# Mutating a minibinder against an NlpC/P60 domain protein

The starting design was a helical minibinder of 65 residues, set against a loop-rich surface of an NlpC/P60 domain-containing protein from Pseudomonadota.

Target sequence: MRRSLTLLCWLGIATLATGCGHKPVGGADGGEAAYRAAENAVRMVGAPYRYGGSTPNGFDCSGLVYYSYSRAGVRLPRSTDGLRRSTLPIAQSSLRRGDLVFFNQQGKRGSHVGIYLGNDEFVHAPSSGKTVHISTFGDRYWQRHFAGARRVESD

Starting binder: QMEFITFEEFMKMSREEQKRYIREFFGYDEEDAEEFLKELEENPGAGKEIFDSRQRGLRRYRENQ

Predicted complex (target, then binder):
């Protein structure tokens, strides 16, 4: 049993994890709650996809968004349609960290959602059999299926 | 830095150590951590797959930064 080594790493990591350790890149963009929601979503990388899920034991696409913003103190609708209706439309050229990015999947308009991270990257729970991960608009599939961007109001 | 550990190493920890690890390394809050540990007790295979998937995803993410 290697408990002593694990315990030392836990203590150090706990301090850094709770304090967030580093200054936000582009922290002036998208507001503080949106920045924290993006951080919360990135911390869930590797969590499994689960239809209807909104916890780290399993997320669907809107469940990850719901969870990430809830942990940042912002209550959002749970469904993808609700997210779209309750947010401000944003031009793709105006995307900032924490904005919501929507995609058409399987012929259904705006049926998939992720959280934009900057630098053409977004984090999402993509589908059954996959896990929360980061994808890029450099991927032709995501470019072709892009269905709009939205911004969460923090008021 | 948080340390990546094997599932076998994780399972040798006490319940309190396990809860602290998944809260602090995986970023779970108290309720999510308790729910994961309950899932692990009730369905060890699914719990292992979640644990291993989280380790792999976080490792890959940190390697690409």
């Amino acid at each position: 049993m290697r408990r002593s080594l694990t315990l030392l790493c836990w203590l150090g990591i706990a301090t850094l994890a709770t304090g967030c350790g580093h200054k936000p890149v582009g922290g002036a963009d998208g507001g503080e709650a949106a920045y924290r929601a993006a951080e919360n979503a990135v911390r869930m990388v590797g969590a499994p996809y689960r239809y209807g899920g909104s916890t780290p034991n399993g997320f669907d696409c809107s469940g990850l968004v719901y969870y990430s913003y809830s942990r940042a103190g912002v209550r959002l609708p749970r469904s993808t349609d609700g997210l779209r209706r309750s947010t401000l439309p944003i031009a793709q050229s105006s995307l900032r960290r924490g904005d919501l990015v929507f995609f058409n999947q399987q012929g259904k308009r705006g049926s998939h959602v992720g959280i934009y991270l900057g630098n053409d990257e977004f984090v999402h729970a993509p589908s059954s059999g996959k896990t929360v991960h980061i994808s890029t608009f450099g991927d032709r599939y995501w470019q072709r299926h892009f269905a709009g961007a939205r911004r969460v109001e923090s008021d | 830095q948080m340390e990546f550990i094997t599932f076998e190493e994780f399972m040798k920890m006490s319940r309190e150590e396990q809860k602290r690890y998944i809260r602090e390394f995986f970023g779970y809050d108290e309720e999510d951590a308790e729910e994961f540990l309950k899932e692990l007790e009730e369905n060890p295979g699914a719990g292992k797959e979640i644990f291993d998937s989280r380790q792999r995803g976080l490792r890959r993410y940190r390697e690409n930064q």

Binder helix 4 lay along target residues V42 to P48. Its S53 and R54 hydrogen-bonded to the target backbone, with I50 and Y61 packing on either side. Nearby, binder Y28 and D32 rested on target P56, D32 hydrogen-bonded to target Y67, and the binder's G27 backbone bonded to target R71.

All structures and binding outcomes here are computer predictions, not measurements. Each mutant was made from, and compared with, the best binder so far, called the parent.

## 1. E17P, Y21K, E35Y

Binder E17 and Y21, in helix 2, had no stable target contact, while E35 in helix 3 grazed target T55 and N57. The combination was computed to be strongly unfavorable, and the mutant could not be placed reliably. A proline within a helix and the loss of an aromatic residue may have disturbed the fold, though no mutation was isolated.

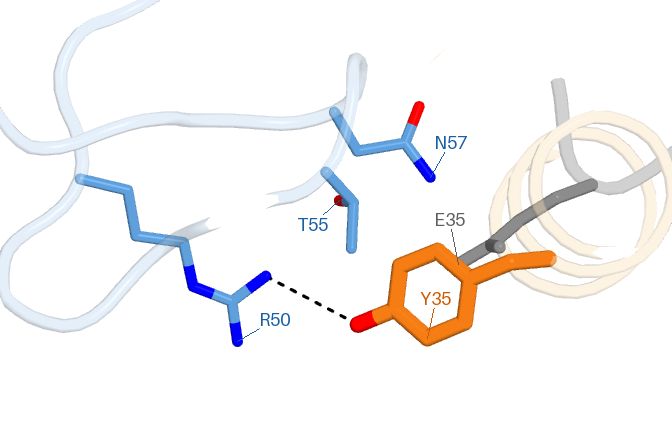
E35Y near target R50, T55 and N57, with the old side chain gray, the new one orange and target residues blue. Each close-up shows one of several predicted models, with close polar atoms joined by dashes; a bond that most other predictions lack is treated as absent in the text.

## 2. A46E

Binder A46, in helix 4, made no consistent contact with the target. Glutamate here was computed to be unfavorable. The binding mode became uncertain, leaving no contacts to explain the result.

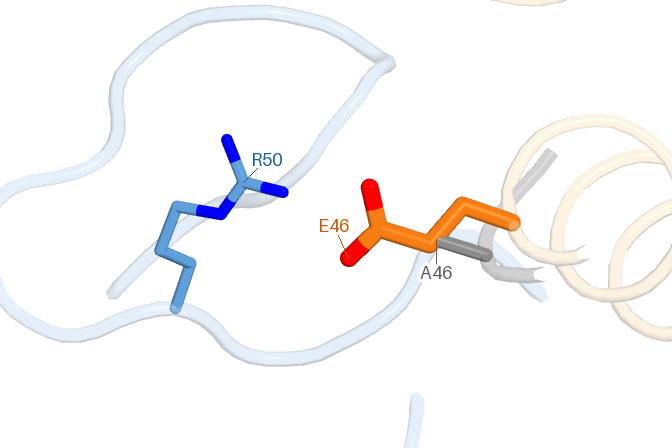
A46E beside target R50.

## 3. E9D, E24Y, D29E

Binder E9 in helix 1 had no lasting contact, E24 in helix 2 brushed target R43, and loop residue D29 brushed target R71. This mutant was computed to be unfavorable. With no dependable model of the complex, the cause remained unclear.

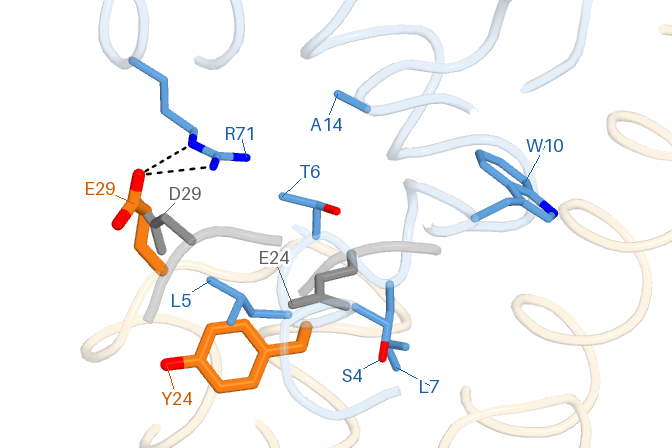
E24Y and D29E with target S4 to L7, W10, A14 and R71.

## 4. F26Q, I50V

Binder F26 in helix 2 lightly touched target R43 and M44, and I50 in helix 4 packed against target P48 and N57. The pair was computed to be favorable and became the parent.

Q26 kept the light contacts, and V50 retained only target P48. The binder shifted: G27 lost its backbone bond, D29 and D32 formed salt bridges with target R71, and L58 settled against target V45. Smaller side chains may have allowed this better seating, but neither mutation can be credited alone.

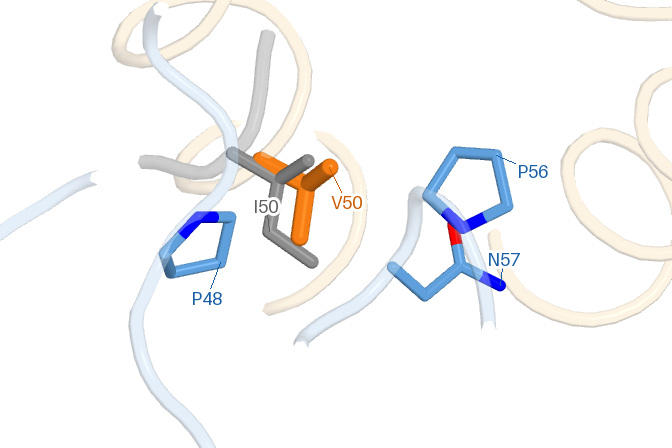
I50V with target P48, P56 and N57.

## 5. R54M

Binder R54, in helix 4, hydrogen-bonded to the backbone of target R43, M44 and V45 and lay against M44 and A47. Methionine was computed to be strongly unfavorable, and no reliable complex emerged. It offers a long nonpolar chain but cannot donate hydrogen bonds to backbone carbonyls, so an anchor was probably lost.

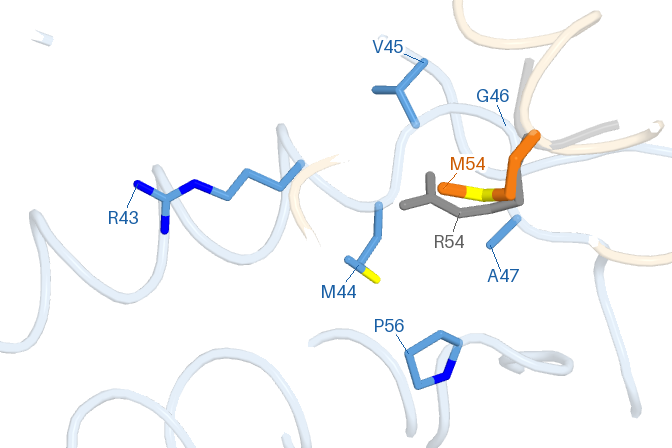
R54M with target R43 to A47 and P56.

## 6. D32S, R54L

Binder D32 in helix 3 contacted target P56, Y67 and R71, while R54 held the backbone of target R43 to V45. Replacing both was computed to be strongly unfavorable.

L54 still packed against target M44 and A47 but made no hydrogen bonds, and S32 only skimmed the surface. The salt bridges to target R71 and the packing on target V45 disappeared. Binder G27 and Y28 gained hydrogen bonds, apparently too little to compensate.

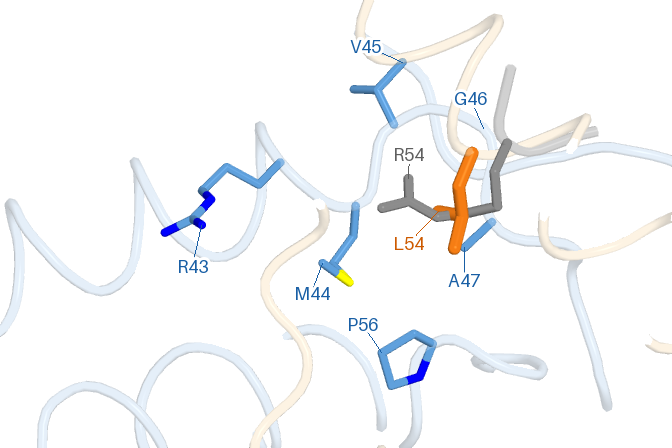
R54L with target R43 to A47 and P56.

## 7. E35R, L58F

Binder E35 just reached target N57, and L58 in helix 4 rested on target V45. The result was computed to be strongly unfavorable.

R35 grazed target T55, and F58 packed against target R43 instead of V45. Despite new contacts elsewhere, binder Y61 also left target V45, and binder D32 lost its salt bridge. The bulkier ring may have unseated helix 4, although the charge reversal could also have contributed.

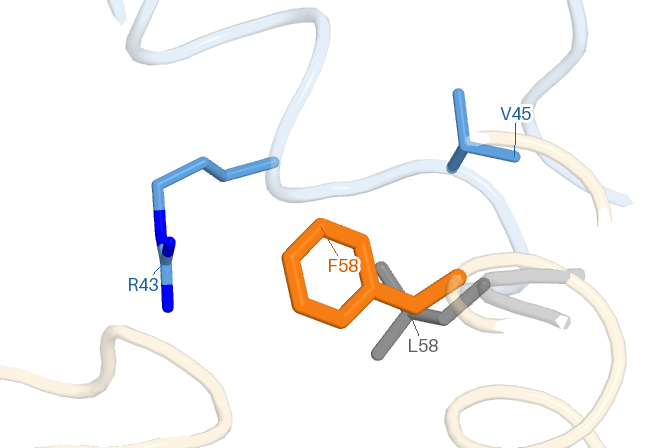
L58F with target R43 and V45.

## 8. E39Y

Binder E39, in helix 3, hydrogen-bonded to target N57. Tyrosine was computed to be strongly unfavorable, and the binder's placement became uncertain. A large, rigid ring may fit poorly against this target loop.

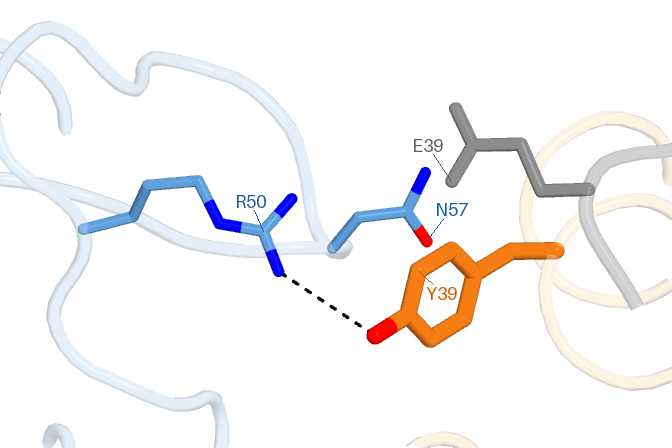
E39Y near target R50 and N57.

## 9. E39L, V50I, S53T

Binder E39 bonded to target N57, V50 sat on target P48, and S53 in helix 4 bonded to the backbone of target G46. Together the mutations were computed to be strongly unfavorable.

L39 scarcely reached target N57, while I50 packed against it. T53 lay on target P48 without serine's hydrogen bond, and binder R54 lost its bond to target V45. Threonine's extra methyl may have hindered close approach to the loop, but it was not tested alone.

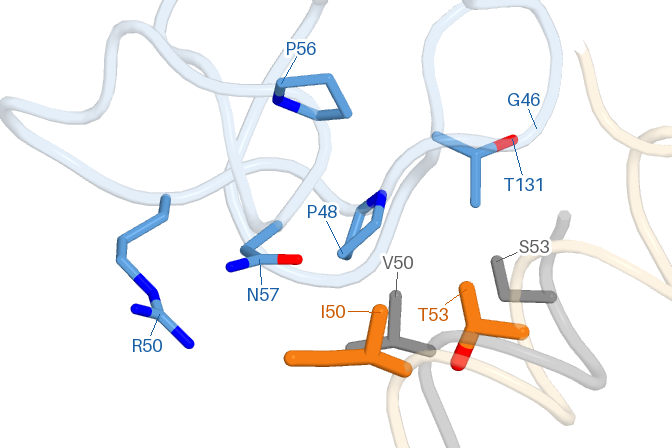
S53T and V50I with target G46, P48, N57 and nearby residues.

## 10. S53V, G57S

Binder S53 bonded to the target G46 backbone, and G57, a helical turn away, brushed target V45 and G46. This pair was computed to be strongly unfavorable and gave no trustworthy placement. Valine removes the hydroxyl, and both mutations add bulk where the helix probably needs to lie close.

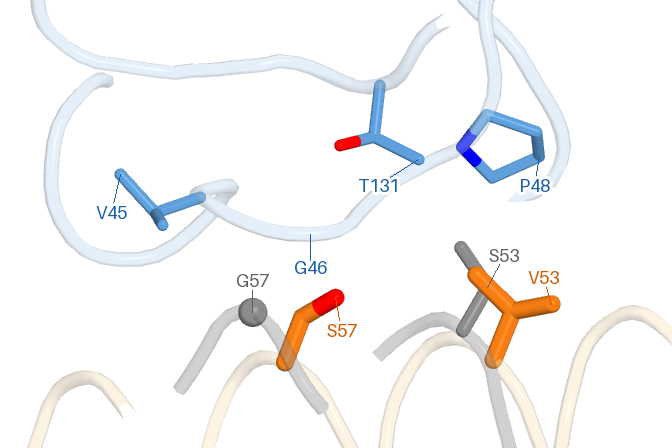
S53V and G57S with target V45, G46, P48 and T131.

## 11. D29G

Binder loop residue D29 formed a salt bridge with target R71. Glycine was computed to be unfavorable.

The G29 backbone bonded to target Y67, and binder E24, G27 and Y28 gained hydrogen bonds. However, binder D32 also lost its bridge to target R71, and Y61 slipped off target V45. The charge pairs seem to have been worth more than the replacement bonds.

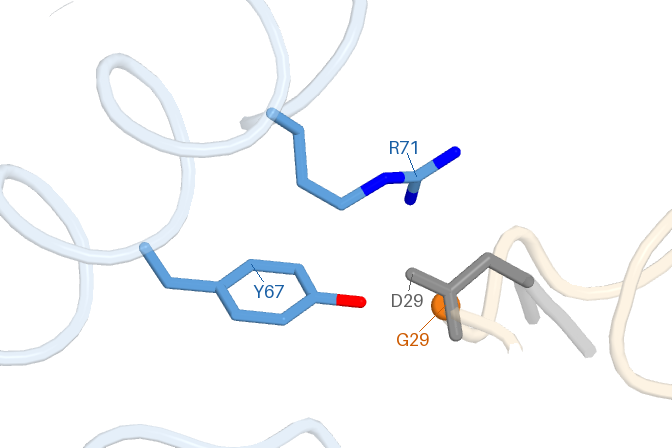
D29G with target Y67 and R71.

## 12. S53D, R54K, Y61I

Binder S53 and R54 held the target backbone, and Y61, late in helix 4, covered target V42, V45 and I134. Changing all three was computed to be strongly unfavorable, with no credible binding mode. Each is a plausible cause: aspartate lacks serine's donor, lysine cannot reproduce arginine's planar array of donors, and isoleucine has less reach than tyrosine.

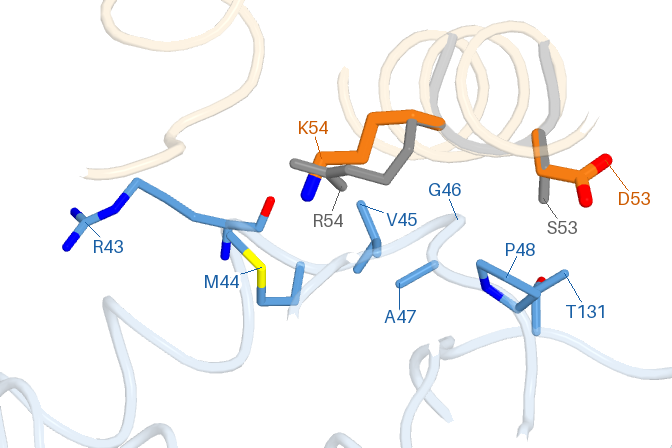
R54K and S53D, overlaid on the parent's pose, with target R43 to P48 and T131.

## 13. E39D

Binder E39, the hydrogen-bond partner of target N57, was shortened by one methylene. The mutation was computed to be strongly unfavorable. D39 kept that bond and no other contact changed, so the contacts do not explain the drop.

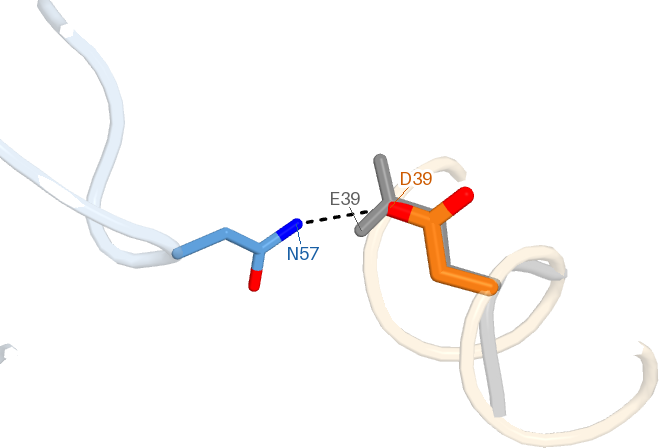
E39D beside target N57.

## 14. E39L, G45E, A46E

Binder E39 bonded to target N57, whereas G45 and A46, early in helix 4, had no stable contacts. This mutant was computed to be favorable and replaced the parent.

L39 packed against target N57, E46 formed a salt bridge with target R50, and binder E35 settled on target T55. E45 found no steady partner. The new packing and charge pair may have helped, but context mattered: A46E alone had been unfavorable on the starting design, and E39L had been part of the strongly unfavorable mutant 9.

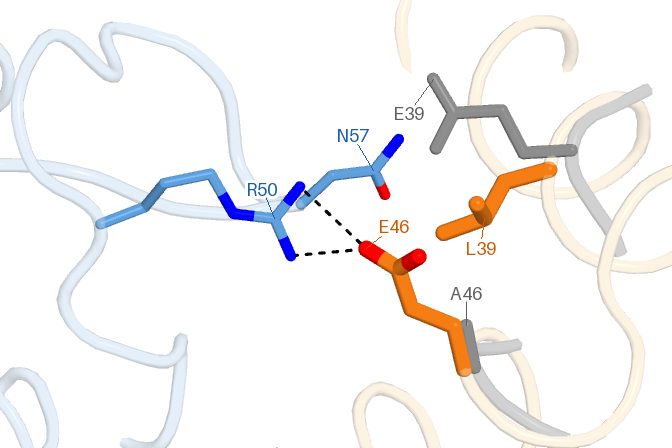
E39L and A46E with target R50 and N57.

## 15. E35N

In the new parent, binder E35 rested against target T55. Asparagine was computed to be favorable and was carried forward.

N35 only grazed target N57, while binder E31 gained a salt bridge to target R71. The benefit may have been indirect, with removal of a nearby negative charge letting E31 reposition.

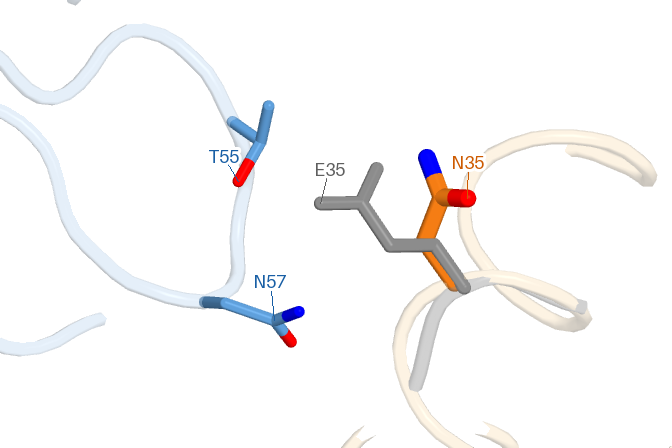
E35N with target T55 and N57.

## 16. S53D, Y61R

Binder S53 bonded to the target G46 backbone, and Y61 lay across target V42, V45 and I134. The pair was computed to be strongly unfavorable, and the complex could not be modelled with confidence. An acid facing the backbone and a charge on a hydrophobic patch were both likely mismatches.

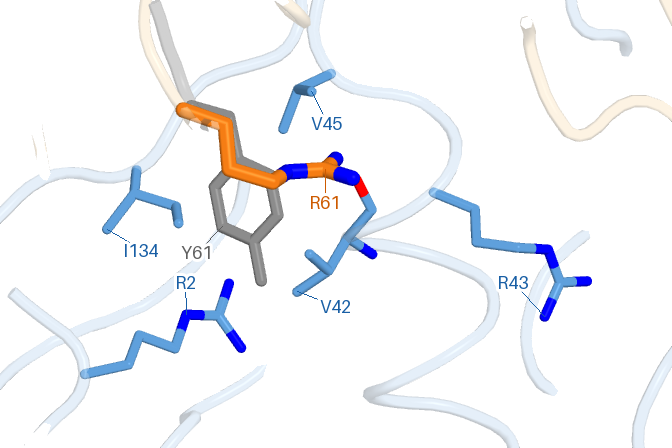
Y61R, overlaid on the parent's pose, with target R2, V42, R43, V45 and I134.

## The final design

Mutant 15 was the best overall, carrying F26Q, E35N, E39L, G45E, A46E and I50V. It was computed to be far more favorable than the start, with a confidently predicted interface.

Final binder: QMEFITFEEFMKMSREEQKRYIREFQGYDEEDAENFLKLLEENPEEGKEVFDSRQRGLRRYRENQ

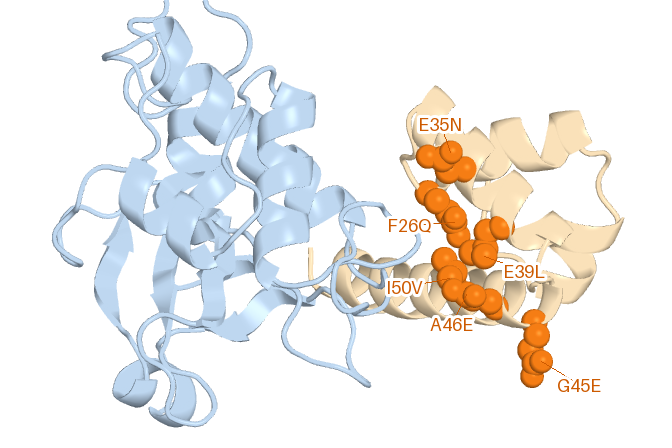
The final complex, with the target pale blue, the binder pale orange and side chains that differ from the start as orange spheres.

## What this target wants from a binder

The predictions favor a helix that hydrogen-bonds to the exposed backbone of target R43 to G46, using arginine at binder position 54 and a small serine at 53, with glycine at 57 probably leaving room. Hydrophobic residues flank this center: binder V50 on target P48, L58 on target V45, and Y61 on target V42, V45 and I134.

They also favor acids at binder positions 29, 31 and 32 around target R71, with binder Y28 and D32 against target P56 and D32 bonded to target Y67. At the edge, asparagine was preferred to glutamate at binder position 35. Binder L39 on target N57 and E46 opposite target R50 were favorable only when introduced together with G45E.

The predictions argue against replacing binder R54 or removing the acids facing target R71, and against tyrosine or aspartate at binder position 39. Changes to binder S53, L58 and Y61 also look risky, although these were only tested alongside other mutations.